# Side-chain changes at a nanobody–histidine kinase interface

The target is a histidine kinase from a Verrucomicrobiota bacterium, possibly a single domain of it.

Target sequence: MQKKVLIVEDNPELSELLRLNFEEAGFSTGTASNGRDALTQARAFSPDLVLLDLMLPELDGFAVCEILRGDPAMAGVRIVMLTGVSGQLTRYAGLESGADDYVTKPINPELLVAKVRKLLCRSPEGERFISSK

Starting nanobody, numbered sequentially along the chain: QVQLVESGGGSVQAGGSLRLSCAASGSIFSPNFMGWYRQAPGKQRELVAAIHTNGAALYADFVKGRFTISRDNAKNTVYLQMNSLKPEDTAVYYCKATLIPRGGGLEYDEYWGQGTQVTVSS

In silico complex, binder last:
Amino acid sequence: MQKKVLIVEDNPELSELLRLNFEEAGFSTGTASNGRDALTQARAFSPDLVLLDLMLPELDGFAVCEILRGDPAMAGVRIVMLTGVSGQLTRYAGLESGADDYVTKPINPELLVAKVRKLLCRSPEGERFISSK
Amino acid sequence: QVQLVESGGGSVQAGGSLRLSCAASGSIFSPNFMGWYRQAPGKQRELVAAIHTNGAALYADFVKGRFTISRDNAKNTVYLQMNSLKPEDTAVYYCKATLIPRGGGLEYDEYWGQGTQVTVSS
């Protein structure tokens, strides 16, 4: 089953770079360029994981993360925050908001794809998480 | 009923400082986020800074360390210390509060202040 990644990023160049890399890696992608659209797309696209930039116009990434975590229907959605090279306080604040992990900009798309793959995609679907080890 | 009351605006010469305050009243729960937006004539409203109840803060790129946001959760009050003001900072500054109800799905409430004028003159 193809996993779905929602990319929430207001920088169009970075958004397109991420989209291309994740689609090449076998993910289905959706995009949103602001926090309100992110909530609309989370409902409509039903992602398995959200890549969420902190610095969004209007509704910021911390607010989006907290809103997503407050909805029981979104309980299974993984959230990875995309942060600037900011202090540890920002990183801690995101974890308190319920994010599953952080990635600091500048982003290496290949490493980010690998991180997301590990979070979502484990073994071939045919084995369905059988006793592997 | 939640109401936001801004204060601290005014006129100052370039290089000067101002401290904006905004108190939220009528809420029985602290707003999850409080923040400041600004709108100059003929321009779109833009985020200046936002701060969560846990103290995490975000700043727009144009702030460049000149402004500091803080909040007093017990008073539901947010502050914006504005230093090294430039004529480009001239705008109406709006306070915003965001409330995120527990178990409300993807719903949230926003409240806006009436705005306070900041004028930075030559």

Every structure and effect described here comes from prediction, and none from a binding experiment.

## The CDR loops and the target helices

The first step makes two changes to the binder, N54L and Y108G. N54 in CDR2 only grazes target E96, while Y108 in CDR3 hydrogen-bonds to target R36 and packs against L39, L59 and I67. Predicted affinity falls sharply, and the starting design remains the current lead. The variant has no reliable pose. Glycine may leave CDR3 too flexible, but the effect cannot be separated from that of N54L.

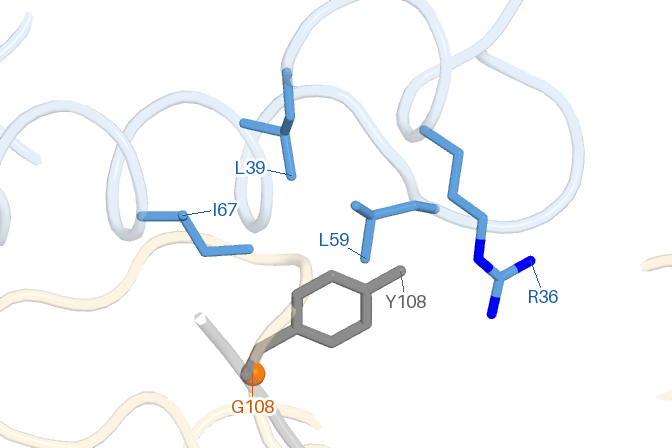
Y108G overlaid on the earlier pose near target R36, L39, L59 and I67, with the old side chain gray, the new one orange and target residues blue. Here and below, any dashes link polar atoms that lie close in one sampled model; only those that persist from model to model count as bonds in the text.

The next step pairs Y108E, at the same tyrosine, with E110Q, which replaces a glutamate salt-bridged to target R36. The variant is far inferior by the score and cannot be placed with confidence. Moving the negative charge plausibly costs the salt bridge while setting a carboxylate against hydrophobic side chains.

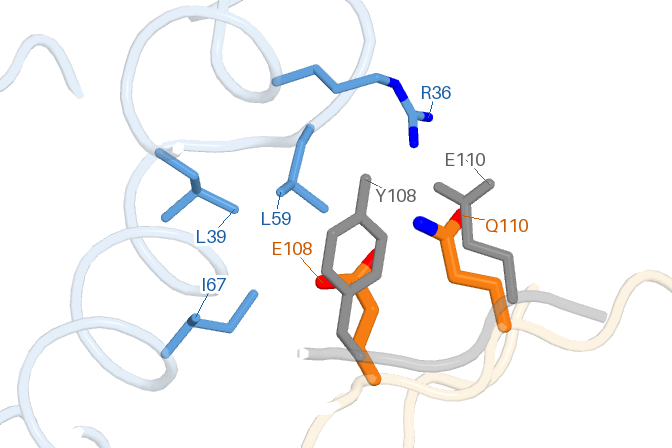
Y108E and E110Q beside target R36, L39, L59 and I67.

In CDR2, H52 hydrogen-bonds to target E66 and A56 rests against target A93. H52K with A56F is predicted to impair binding severely, leaving no dependable pose. Lysine could in principle pair with E66, so the difficulty may be one of fit, particularly with a phenyl ring replacing a methyl group.

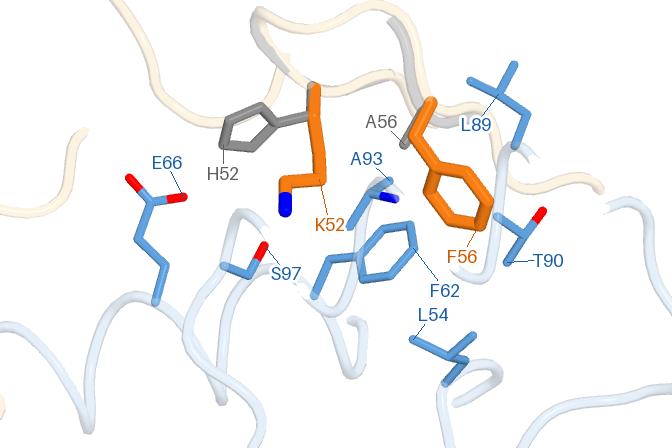
H52K and A56F overlaid on the earlier pose near target F62, E66, A93 and S97.

K96R and L106W both enlarge CDR3 residues. Binder K96 brushes target E58, and L106 sits among target R43, I67, L68, D71 and M74. The pair is expected to hurt greatly, and the binding mode becomes uncertain. Tryptophan may be too large for so enclosed a site, although the arginine could contribute.

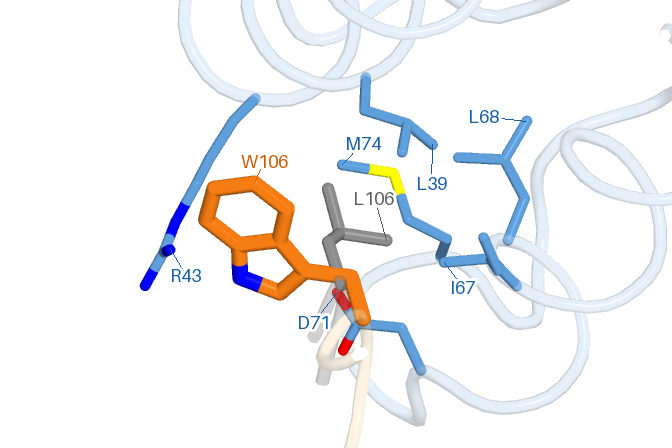
L106W among target L39, R43, I67, L68, D71 and M74.

F33W and L58K come next. Binder F33 in CDR1 packs against target F62, A63 and E66, and binder L58 in CDR2 against target L54, M55, D60 and F62. The combination is predicted to be highly damaging, and no trustworthy complex emerges. Extra bulk and a partly buried charge are both possible causes. The starting design is still the current lead.

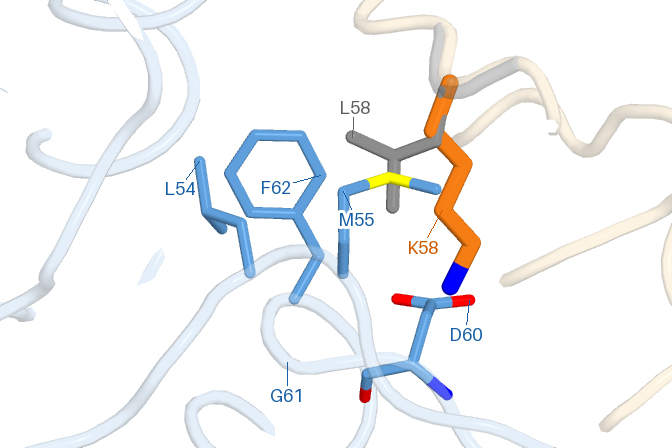
L58K overlaid on the earlier pose near target L54, M55, D60 and F62.

## CDR3 between target D71 and R36

G103D and G105M add side chains to glycines that lightly touch target G70 and D71, respectively. They are predicted to be tolerated, with no real gain, and are not kept. D103 still just reaches G70, and M105 hydrogen-bonds to target R43 through its backbone. Neither side chain appears to find much to hold.

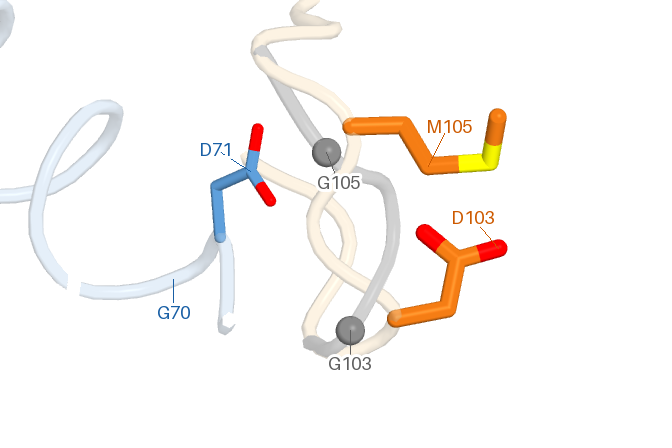
G103D and G105M beside target G70 and D71.

Y108S, made alone, removes the ring that lies against target L39, L59 and I67 and hydrogen-bonds to R36. Predicted affinity is essentially unchanged, and the current lead stands. Serine retains only the I67 contact. Binder D61 now meets target G84 and binder E110 meets target L59, while binder L58 loses target D60. These adjustments may compensate, and the tyrosine's loss alone does not seem to explain the first two steps.

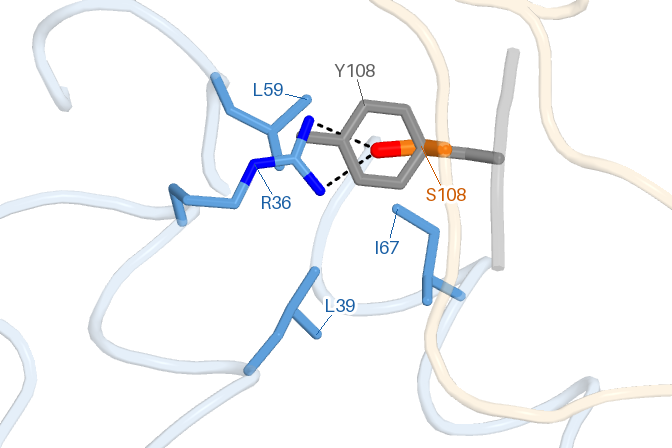
Y108S near target R36, L39, L59 and I67.

I100E replaces a residue packed against target E66 and I67, and L106I reshapes the leucine lodged between target R43 and M74. The variant is greatly inferior by the score, with no credible pose. Repulsion between the new glutamate and E66 is a likely factor, and the earlier branching of isoleucine may also fit poorly.

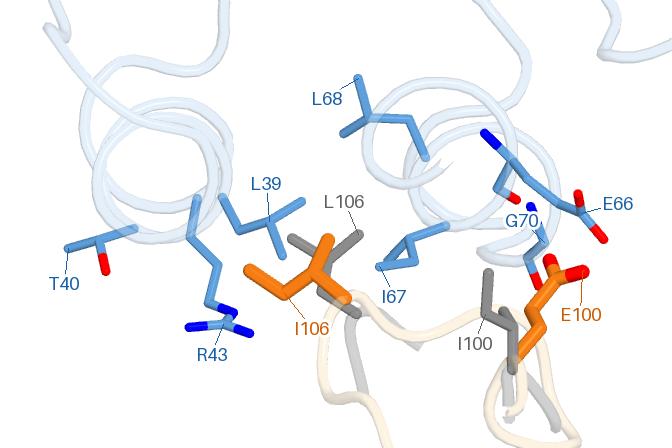
I100E and L106I overlaid on the earlier pose near target R43, E66, I67 and L68.

E110D shortens the acidic partner of target R36 by one methylene. It is predicted to improve binding and becomes the current lead. The contacts do not explain the gain, since D110 makes only glancing contact with target R36, E58 and L59 in this model.

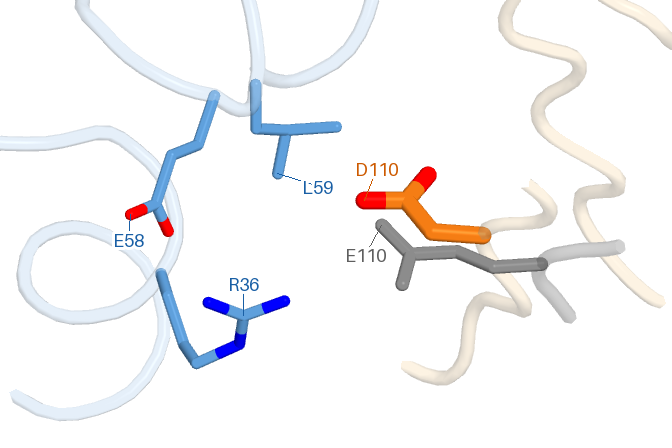
E110D near target R36, E58 and L59.

## The surface around target F62 and E66

F33T and L58A shrink the binder's phenylalanine against target F62, A63 and E66 and its leucine against target L54, M55, D60 and F62. Predicted affinity rises, and both join E110D in the current lead. T33 hydrogen-bonds to D60 while still touching F62 and A63, and A58 keeps L54, M55 and F62. Binder L47 and A50 now pack against D60, and binder N32 against E66, although binder G105 loses a backbone hydrogen bond to target D71. The smaller pair probably lets this face settle closer to the target.

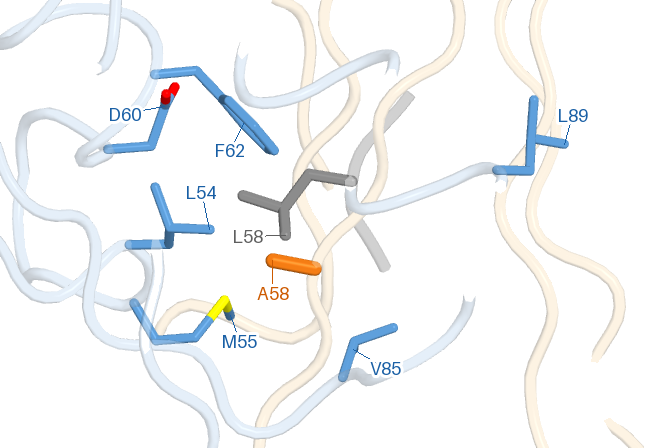
L58A beside target L54, M55, D60 and F62.

N32H and I100H introduce histidines where binder N32 hydrogen-bonds to target E66 and I100 packs against target A63, E66 and I67. This step is expected to hurt and is set aside. H32 touches E66 without the hydrogen bond, and H100 contacts I67 and G70, leaving A63 and E66. New packing of binder H52 on E66 and binder T98 on target L59 apparently does not make up the loss.

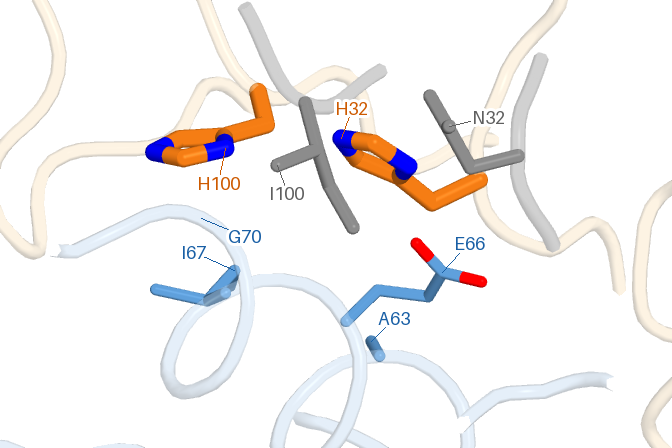
N32H and I100H near target A63, E66, I67 and G70.

In the current lead, binder N54 hydrogen-bonds to the backbone of target A93, and D110 now forms a salt bridge with target R36. Changing them to give N54E and D110M is predicted to impair binding, so neither is retained. E54 has no stable contact, and M110 merely skims target E58 and L59. The lost polar interactions probably outweigh a new salt bridge between binder K96 and target D60.

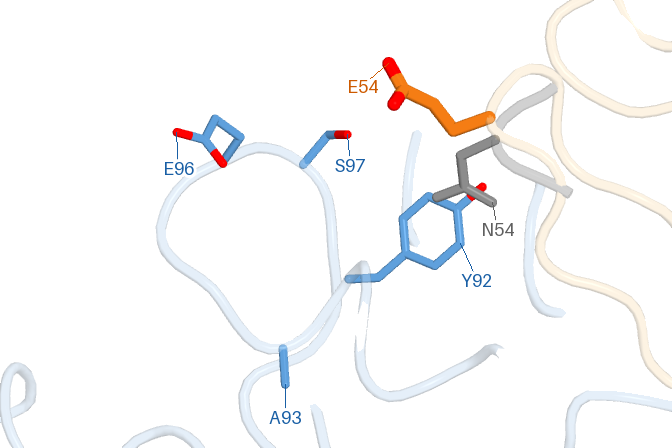
N54E near target Y92, A93, E96 and S97.

A58L restores leucine where alanine contacts target L54, M55 and F62, and T98I enlarges a CDR3 residue that lightly touches target L59 and A63. The result is inferior by the score to the current lead. Binder L58 reaches the same partners as alanine, I98 packs against L59 and A63, and T33 gains packing on target D60. However, binder L47, A50 and H52 lose packing on target D60, F62 and S97, respectively, suggesting that added bulk holds the surfaces apart.

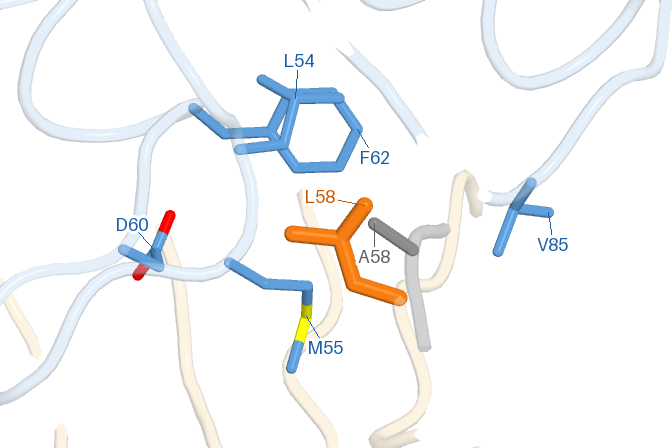
A58L beside target L54, M55, D60 and F62.

H52M and Y108L exchange two polar rings for aliphatic side chains. Binder H52 hydrogen-bonds to target E66 and packs against F62 and S97, while Y108 hydrogen-bonds to target R36 and covers L39, L59 and I67. Predicted affinity falls steeply, and the pose is left unresolved. Because serine was tolerated at 108, suspicion leans toward the loss of H52, though that change is never isolated.

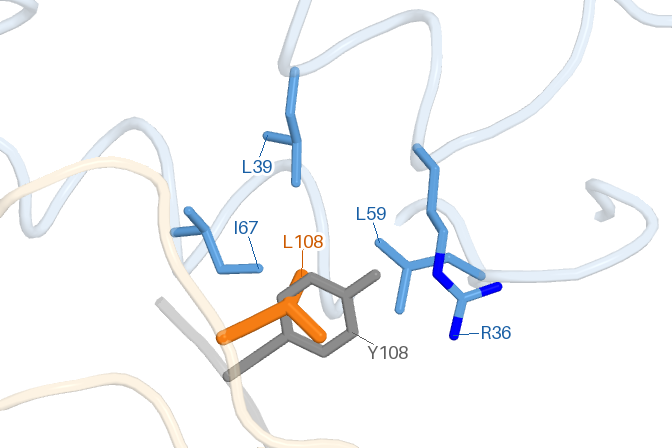
Y108L near target R36, L39, L59 and I67.

Y59F removes the hydroxyl from a binder residue in marginal contact with target M55. The change is predicted to be neutral and is not adopted. F59 packs against target Q88, at what seems to be an undemanding edge of the interface.

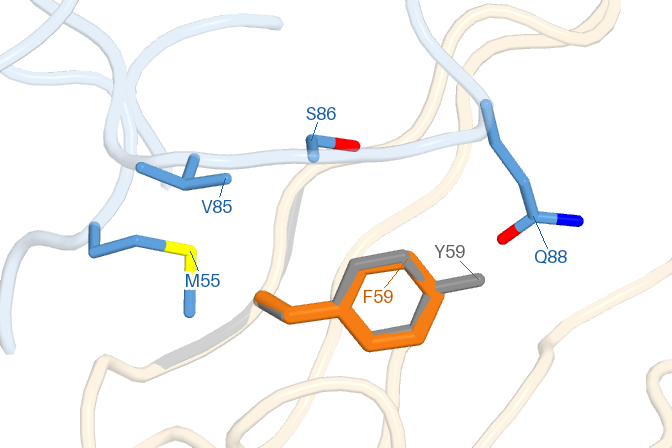
Y59F near target M55, V85, S86 and Q88.

## CDR3 over target L59 and I67

K96H replaces a binder lysine now hydrogen-bonded to the backbone of target E58, and T98V replaces the threonine that grazes target L59 and A63. Together they are predicted to be advantageous, and both enter the current lead. H96 packs against L59, and V98 against L59 and A63, while binder A58 and L106 lose contact with target M55 and L39, respectively. Valine offers a nonpolar surface at about threonine's size, which may suit this patch, but the credit belongs to the pair.

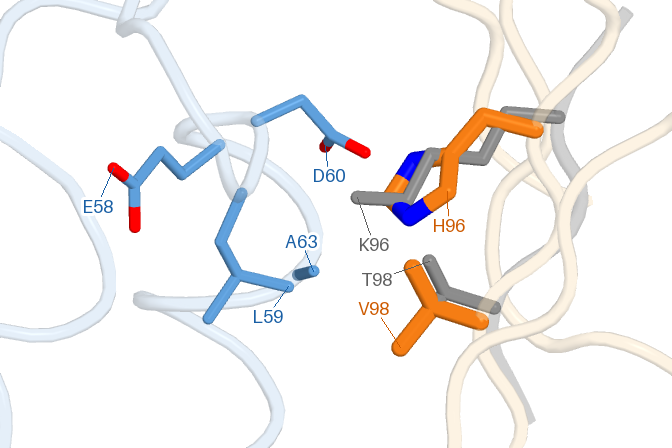
K96H and T98V beside target E58, L59, D60 and A63.

I100F and Y108W enlarge the binder's isoleucine on target A63, E66 and I67 and its tyrosine on target R36, L39, L59 and I67. They are expected to hurt and are discarded. F100 misses A63, and W108 keeps the packing but not the hydrogen bond to R36. Binder N32 also loses packing on E66, and binder G105 and L106 lose their interactions with target R43, as though the larger rings displace the loop.

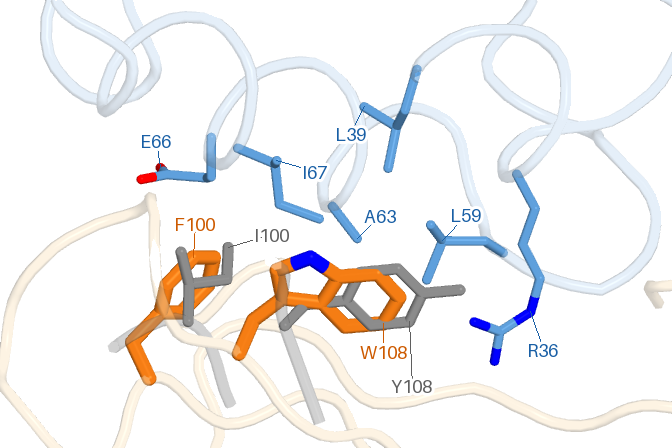
I100F and Y108W near target R36, L39, L59, A63, E66 and I67.

## The interface as a whole

The best design carries F33T, L58A, K96H, T98V and E110D. It is far superior to the start by the score, and its interface is predicted with confidence.

Final sequence: QVQLVESGGGSVQAGGSLRLSCAASGSIFSPNTMGWYRQAPGKQRELVAAIHTNGAAAYADFVKGRFTISRDNAKNTVYLQMNSLKPEDTAVYYCHAVLIPRGGGLEYDDYWGQGTQVTVSS

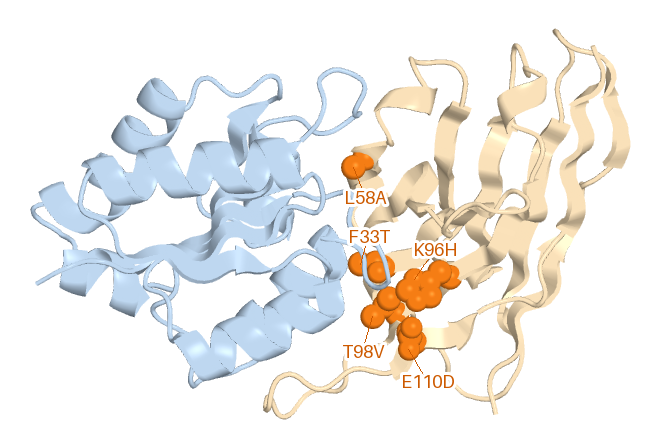
The final complex, with the target pale blue, the binder pale orange and side chains that differ from the start as orange spheres.

The predictions favor close fit over bulk. Around target D60 and F62, they prefer a small hydrogen-bonding residue at binder position 33 together with alanine at 58. The hydrophobic surface of target L59, A63 and I67 suits compact side chains, here binder H96, V98 and I100, with L106 reaching toward target L68 and M74. Binder N32 and H52 supply hydrogen bonds to target E66, and aspartate at 110 is the preferred partner for target R36. Binder Y108 makes broad contact, although serine was tolerated there, and positions 59, 103 and 105 appear permissive.

The predictions disfavor larger rings at binder positions 33, 56, 100, 106 and 108, charges at 58, 100 and 108, and loss of the polar partners of target E66 and R36. These warnings come from paired changes, so each is less certain for any single residue.